The target was a bacterial DUF402 domain-containing protein: MRKPETMVIHYFRPPDRRLDIEADLLYQDDEVIVTSHILCGASKPLVIEGETVIDNGYRAVFAEYRKHWHDVAKIFRPEGTEQGFTGYYADINTPSEERDDGYWTKDLFLDLWISPDRSKIVVLDEDEFAEAIGNGWITEDEARSAKAELDRLIKRFHQGSFPPALLERFS

The starting binder was an antibody Fv: VH: QVQLVQSGAEVKKPGASVKVSCKASGYTFTSANIHWVRQAPGQGLEWMGEIDPAWGLTNYNEKFNTRVTMTRDTSTSTVYMELSSLRSEDTAVYYCVLSYYDGSGPYKVYWGQGTTVTVSS VL: DIQLTQSPSFLSASVGDRVTITCSASTSLEDIEWYQQKPGKAPKLLIYTTSKLQSGVPSRFSGSGSGTEFTLTISSLQPEDFATYYCHQSDDFIHTFGQGTKLEIK

Structure prediction before any mutation:
Amino acid sequence: MRKPETMVIHYFRPPDRRLDIEADLLYQDDEVIVTSHILCGASKPLVIEGETVIDNGYRAVFAEYRKHWHDVAKIFRPEGTEQGFTGYYADINTPSEERDDGYWTKDLFLDLWISPDRSKIVVLDEDEFAEAIGNGWITEDEARSAKAELDRLIKRFHQGSFPPALLERFS
Amino acid sequence: QVQLVQSGAEVKKPGASVKVSCKASGYTFTSANIHWVRQAPGQGLEWMGEIDPAWGLTNYNEKFNTRVTMTRDTSTSTVYMELSSLRSEDTAVYYCVLSYYDGSGPYKVYWGQGTTVTVSS
Amino acid sequence: DIQLTQSPSFLSASVGDRVTITCSASTSLEDIEWYQQKPGKAPKLLIYTTSKLQSGVPSRFSGSGSGTEFTLTISSLQPEDFATYYCHQSDDFIHTFGQGTKLEIK
Repeated sequence: MRKPETMVIHYFRPPDRRLDIEADLLYQDDEVIVTSHILCGASKPLVIEGETVIDNGYRAVFAEYRKHWHDVAKIFRPEGTEQGFTGYYADINTPSEERDDGYWTKDLFLDLWISPDRSKIVVLDEDEFAEAIGNGWITEDEARSAKAELDRLIKRFHQGSFPPALLERFS
Repeated sequence: QVQLVQSGAEVKKPGASVKVSCKASGYTFTSANIHWVRQAPGQGLEWMGEIDPAWGLTNYNEKFNTRVTMTRDTSTSTVYMELSSLRSEDTAVYYCVLSYYDGSGPYKVYWGQGTTVTVSS
Repeated sequence: DIQLTQSPSFLSASVGDRVTITCSASTSLEDIEWYQQKPGKAPKLLIYTTSKLQSGVPSRFSGSGSGTEFTLTISSLQPEDFATYYCHQSDDFIHTFGQGTKLEIK
């Protein structure tokens, strides 16, 4: 088996946080880039109903979109852990922009979690969105786009078309 | 029980402005967007735009974008729609509309009683 | 803006008839809603997500379709179904309604 090609994803979270991710490239086309990496840099785990579903050391398979204002991932516990798949996670962000040094995106402070059986959806971090608006860390146009994207993803979840079927092709 | 109660009928002259209020009760005011829809006599429904009451973020139909302003007052749980530079074609019933998915549950839609705005010389 | 065109715009039918109203979109949509409006009243949601009946809506109403073509069917028309029917999309940031179909009972 050939060693996977890698790429760098640059996440900017205002006002000053930057996360540069070297990820394994799994797939790409004109619309989407699919990558995999081990999560790091979280200050706390995500716990839903007493169960940790995202933490440092977990593996994420991300779909990053060139024209949509989000990314979405399948999340897995560290290798050798029973019941590896813990659900889906979506970031609301600016569309991924290709530059000389990789792909660039800006965090817009809204996030979603979806249960592995797709029966539940949870909106995360709305207080951080409020703070970002109040401090001018995101523009009014960015805030409008972020909220519109969040609303659209919630609607698509209820329609059964989000998370995308594309992610089921990868593990 | 969710209720949307709108301000009363208005009669305006061409070139004036109108501001219609919609007071919401029976749910958490900031948890869902409020839409405005109008209907001219004998005509169909026309979506004008929406406001997110939590942040005051708005999204307008471009047909009205230069003439419509939507605002809210979280202390009174009230949204407002202001339409300026009124024309006779703006004579219509104006509705506020609440719609949302209740968690993972069913889609819910509630309409205000409507506000008649008449624009005449 | 996404244009929704309903057919027919006007329909006259008898109690007990099967009635079908179509909604054609200018671009592919994930889903649509159907509303019923009686004279002097605000619209009432009948169908969401193309085919799901709202609570309290009689089972004689049904919705179907995908892509650019959607239908509302009333399997056995009742006198209380006299109304105007609208399709609606919210897939785009700018929502639109169809022009309406006025249904009269013979």

The site was largely helical. Target F129, A130, I133 and A143 formed a hydrophobic patch under CDR-H2, beside a charged and polar stretch that included R144, K147, D151, K155, R156, H158 and Q159. Binder residues are labelled heavy or light and numbered sequentially along each chain, without an antibody numbering scheme. All structures and outcomes here are predictions from a structural model, and none was verified by measurement.

## Candidate 1

Heavy W55->F + heavy S104->T + light D31->Y was, in summary, a predicted improvement and became the reference, the design to beat. Heavy F55 stayed on target F129 and A130 but exchanged I133 for K147. Heavy T104 lost the serine's hydrogen bond to the target S119 backbone. Light Y31 lay against target R156 and S161, whereas the aspartate had bonded to Q159. The pose also shifted, and no single substitution could be credited.

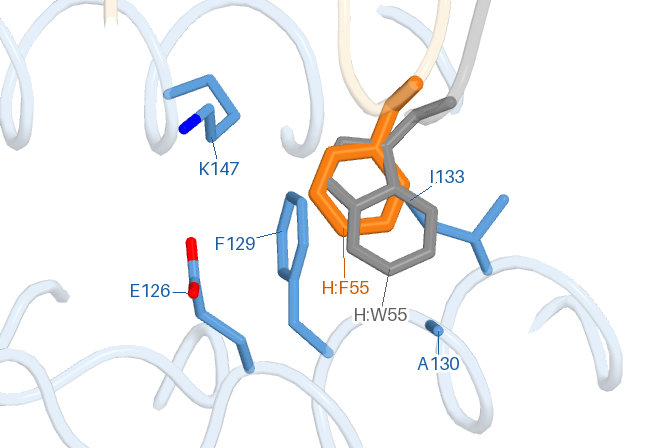
Heavy W55->F, with the old side chain gray, the new one orange, and target E126, F129, A130, I133 and K147 blue. Here and below, any dashes link polar atoms that lie close in one sampled model; some don't hold up in repeat predictions, and the text doesn't count them.

## Candidate 2

The heavy D52->Y variant lost a great deal of predicted affinity and was dropped. In CDR-H2, the aspartate had formed a salt bridge with target K147, though it sat near the like charge of D151. Tyrosine still touched the lysine, but the binder moved, separating heavy N33 from its packing with target D151 and heavy L57 from target K147. The ring was probably too bulky for this position.

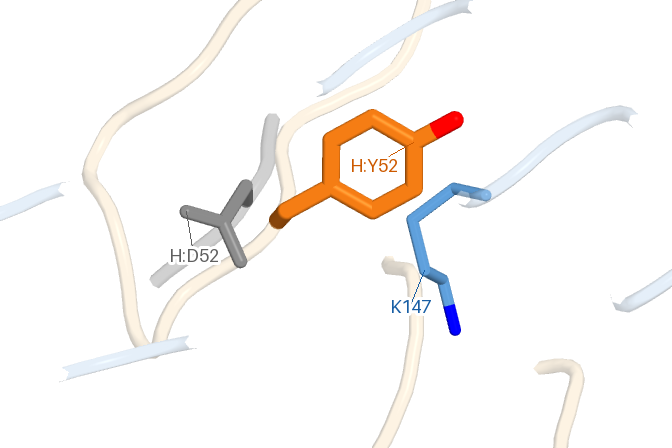
Heavy D52->Y beside target K147, with the old binder laid onto the new pose.

## Candidate 3

Next came heavy L57->V + light E30->M + light S90->N, which greatly worsened predicted binding and left the reference in place. Heavy L57 had covered target F129, A143, R144 and K147, light E30 had paired with target R156, and light S90 had hydrogen-bonded to target K155. The variant could not be placed reliably on the target, so there were no new contacts to explain the loss.

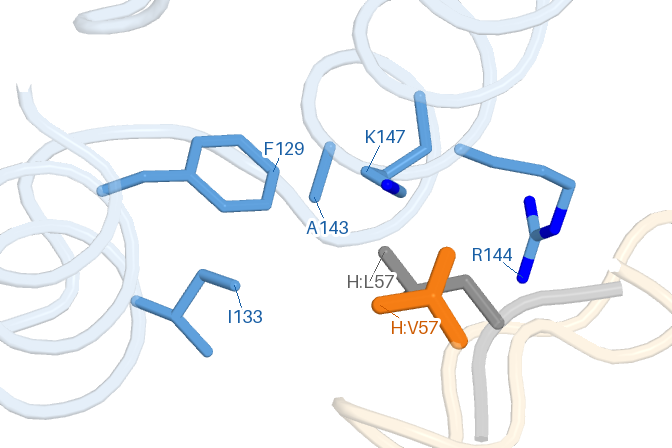
Heavy L57->V with target F129, I133, A143, R144 and K147.

## Candidate 4

Heavy L57->I amounted to a computed improvement and was carried forward. Isoleucine met the same target residues as leucine: F129, A143, R144 and K147. The pose adjusted, giving heavy N33 a hydrogen bond to target K147 and bringing heavy F55 against target E126, while heavy Y107 left target K155 and Q159. Branching nearer the backbone may have seated CDR-H2 better while preserving its hydrophobic character.

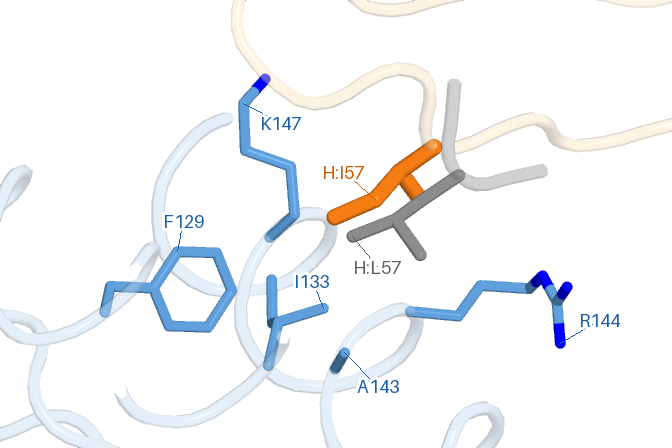
Heavy L57->I among target F129, I133, A143, R144 and K147.

## Candidate 5

The heavy F29->S + heavy D52->S + heavy P106->S variant gained modelled affinity and became the reference. Heavy positions 29 and 106 had no persistent target contact before or after. Heavy S52 gave up the salt bridge and only grazed target K147, which gained a hydrogen bond from the heavy S31 backbone. Heavy T30 bonded to target E126, heavy I57 reached target I133, and heavy E50 no longer crowded the like charge of target D151. The salt bridge was thus dispensable in this combination, although the source of the gain was not isolated.

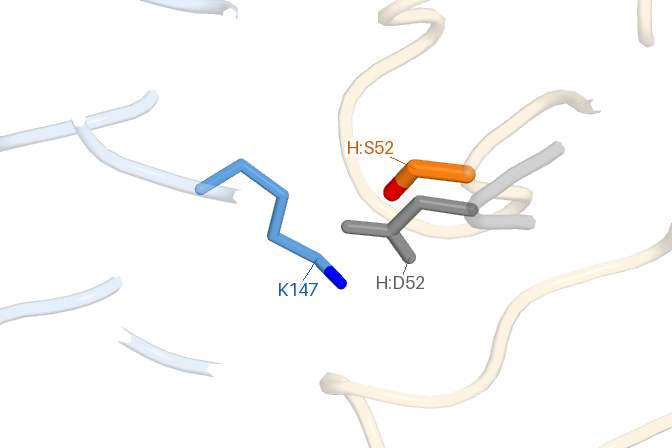
Heavy D52->S next to target K147.

## Candidate 6

The pair light E30->G + light Y31->N left predicted binding about where it was and was not adopted. In CDR-L1, glycine removed the salt bridge to target R156. Asparagine hydrogen-bonded to target Q159, replacing a ring that had rested on K155 and Q159 and bonded to S161. Light T49 lost its bond to target Q159, but new hydrogen bonds from light K52 to the target H158 backbone and from the light S90 backbone to target K155 may have compensated.

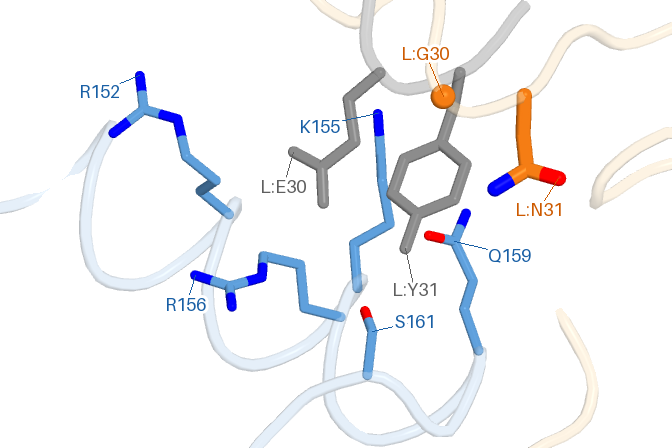
Light E30->G + light Y31->N with target R152, K155, R156, Q159 and S161.

## Candidate 7

The prediction for light Y31->D was a neutral change, so the tyrosine stayed. Restoring the starting aspartate replaced aromatic packing with a salt bridge to target K155 and a hydrogen bond to Q159. Light T49 lost contacts with both residues. This polar part of the site appeared to accept either a ring along its side chains or a complementary charge at their tips.

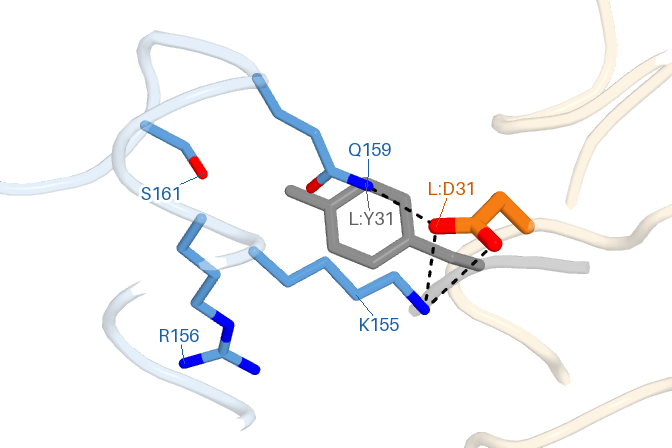
Light Y31->D near target K155, R156, Q159 and S161.

## Candidate 8

With heavy T58->D + heavy N59->W + heavy Y101->Q, the binder lost predicted affinity, and the reference stood. Heavy D58 kept its backbone hydrogen bond to target R144 and added a salt bridge, while heavy W59 lay against that arginine without the asparagine's hydrogen bond. In CDR-H3, heavy Q101 retained target I154 and H158 but lost K155. Either loss could have mattered, and the added charge pair did not rescue the combination.

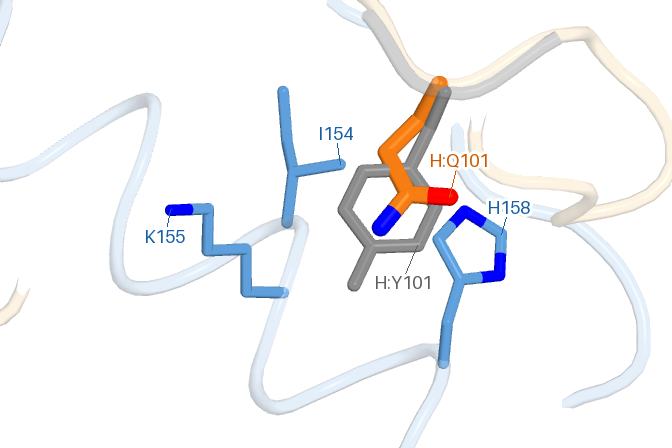
Heavy Y101->Q against target I154, K155 and H158.

## Candidate 9

Then came heavy I57->L + light Y31->D + light F93->L, which left computed binding much the same and was set aside. Heavy L57 held the hydrophobic patch but lost target R144, and light D31 again paired with target K155. In CDR-L3, light F93 had spanned target R144, S145 and A148, whereas leucine only brushed A148. Given the earlier advantage of isoleucine, the contacts did not explain why these losses cost so little.

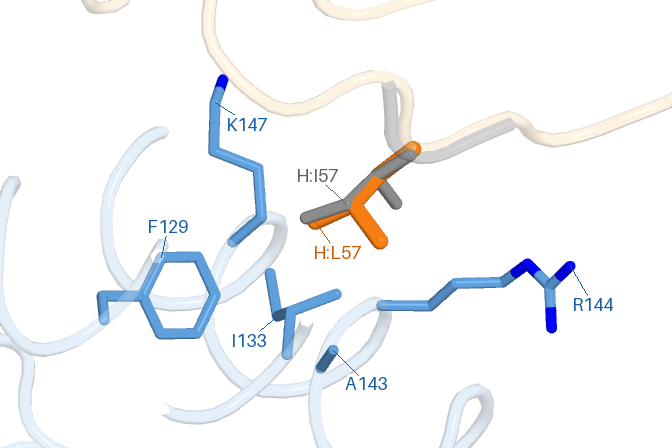
Heavy I57->L with target F129, I133, A143, R144 and K147.

## Candidate 10

Heavy N59->E was a predicted setback and was not kept. Asparagine had both hydrogen-bonded to target R144 and packed against it. Glutamate formed a salt bridge instead, but the heavy T58 backbone lost its bond to that arginine, and heavy E50 came close to the like charge of target D151. The neutral amide probably supported a local geometry worth more than the charge pair.

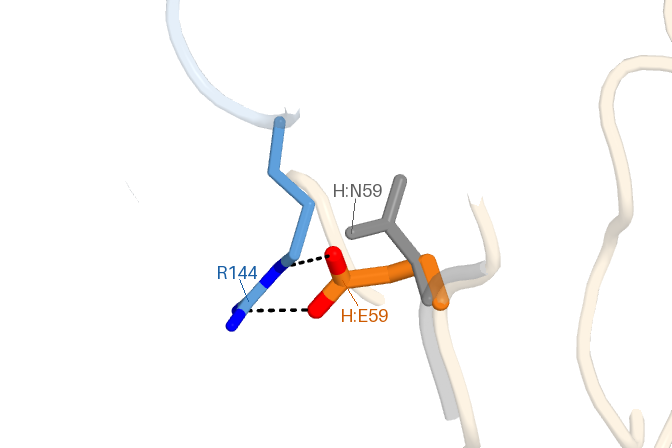
Heavy N59->E beside target R144.

## Candidate 11

The heavy F55->W variant roughly kept its modelled affinity, and phenylalanine remained in the reference. Tryptophan preserved the contacts with target E126, F129, A130 and K147, extended to L110, I133 and L150, and hydrogen-bonded to the E126 backbone. The patch had room for either ring, but why the wider contact brought no gain was unclear.

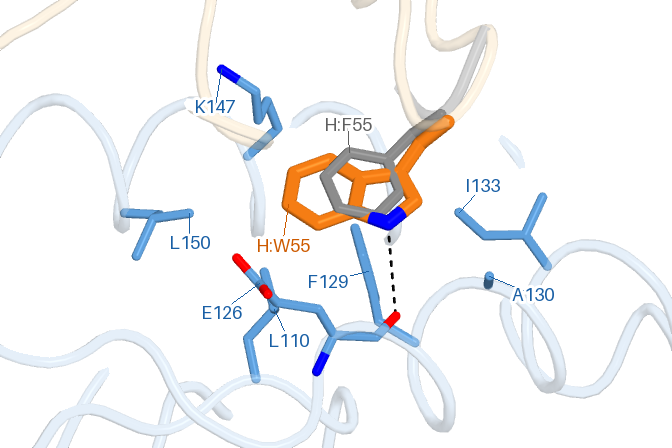
Heavy F55->W among target L110, E126, F129, A130, I133, K147 and L150.

## Candidate 12

The pair heavy S31->T + heavy A54->R improved predicted binding and became the reference. In CDR-H1, threonine kept the backbone hydrogen bond to target K147 and, with its extra methyl group, also packed against V123. Heavy A54 had made no lasting contact, whereas arginine reached target D127 to form a salt bridge. Both substitutions extended the interface without displacing existing contacts, which plausibly explained the gain, though neither was tested alone.

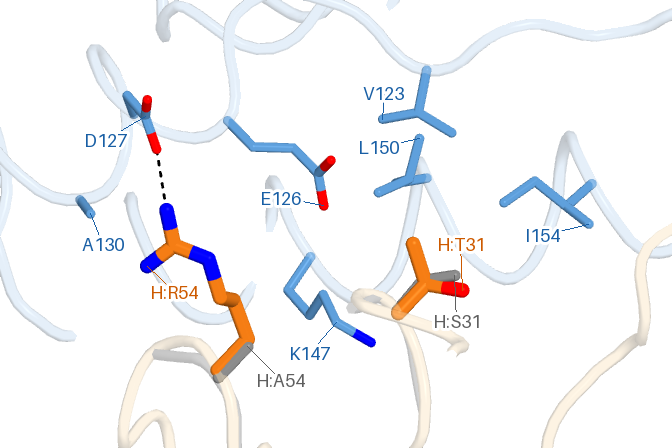
Heavy S31->T + heavy A54->R with target V123, E126, D127, A130, K147, L150 and I154.

## Candidate 13

For heavy T30->K + heavy Y101->Q + light F93->I, the computed result was a setback, and the reference held. Heavy K30 traded a hydrogen bond to target E126 for packing there and a salt bridge to D127. Heavy Q101 again lost target K155, and light I93 kept target A148 but not R144 or S145. Heavy Y101->Q had now appeared in two candidates predicted to bind less well, which suggested that the ring mattered without proving it.

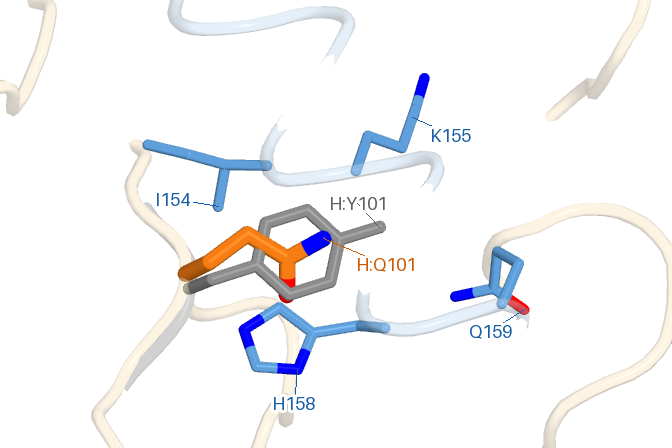
Heavy Y101->Q near target I154, K155, H158 and Q159.

## Candidate 14

The heavy R54->N + heavy I57->R + heavy G105->E variant suffered a large loss of predicted affinity and was discarded. Heavy N54 lost the salt bridge to target D127. Heavy R57 kept target F129 but left I133, A143, R144 and K147, turning to L110 and pairing with D125. Heavy position 105 only skimmed target H158 either way. CDR-H1 also lost its hydrogen bonds to target E126, K147 and D151. A long, charged side chain on the hydrophobic patch was a likely cause, though not an isolated one.

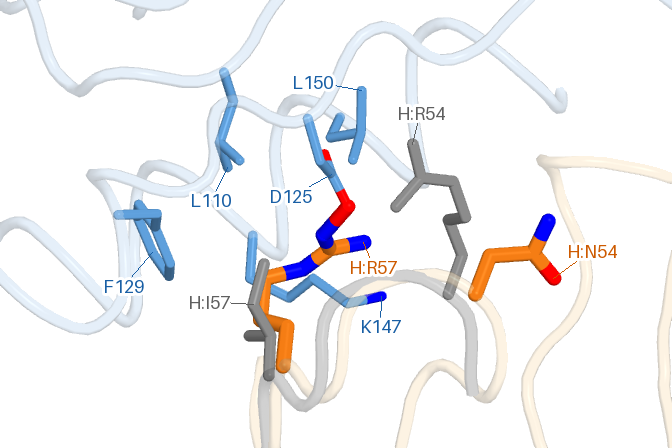
Heavy R54->N + heavy I57->R with target L110, D125, F129, K147 and L150, the old binder laid onto the new pose.

## The best design and what the predictions favored

Candidate 12 was the best overall, with far better predicted binding than the start. It combined heavy F29->S + S31->T + D52->S + A54->R + W55->F + L57->I + S104->T + P106->S with light D31->Y.

Its sequence was: VH: QVQLVQSGAEVKKPGASVKVSCKASGYTSTTANIHWVRQAPGQGLEWMGEISPRFGITNYNEKFNTRVTMTRDTSTSTVYMELSSLRSEDTAVYYCVLSYYDGTGSYKVYWGQGTTVTVSS VL: DIQLTQSPSFLSASVGDRVTITCSASTSLEYIEWYQQKPGKAPKLLIYTTSKLQSGVPSRFSGSGSGTEFTLTISSLQPEDFATYYCHQSDDFIHTFGQGTKLEIK

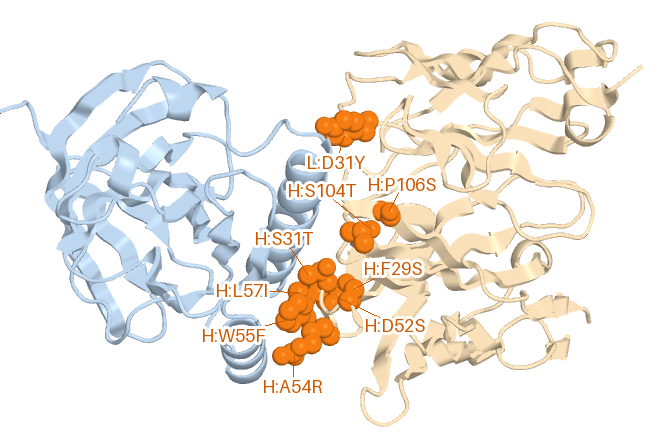
The whole final complex, with the target pale blue, the binder pale orange, and side chains that differ from the start as orange spheres.

The predictions favored a hydrophobic CDR-H2 over target F129, with either phenylalanine or tryptophan at heavy 55 and a branched aliphatic residue, preferably isoleucine, at heavy 57. Compact polar residues suited the surroundings: heavy T30, T31 and N33 for target E126, K147 and D151, and heavy N59 with the heavy T58 backbone for target R144. The best design also had a small residue at heavy 52 and an arginine at heavy 54 facing target D127.

Aromatic rings at heavy 101 and light 93 covered the helix from target R144 to H158 and seemed worth keeping, although the evidence came only from combined substitutions and was mixed for light 93. CDR-L1 was more tolerant, accepting an aromatic or acidic residue at light 31.

The predictions argued against a bulky ring at heavy 52, glutamate at heavy 59 and, less directly, a charge at heavy 57. New salt bridges and wider packing were not enough in themselves, and looked most promising where the existing hydrogen bonds and hydrophobic contacts stayed intact.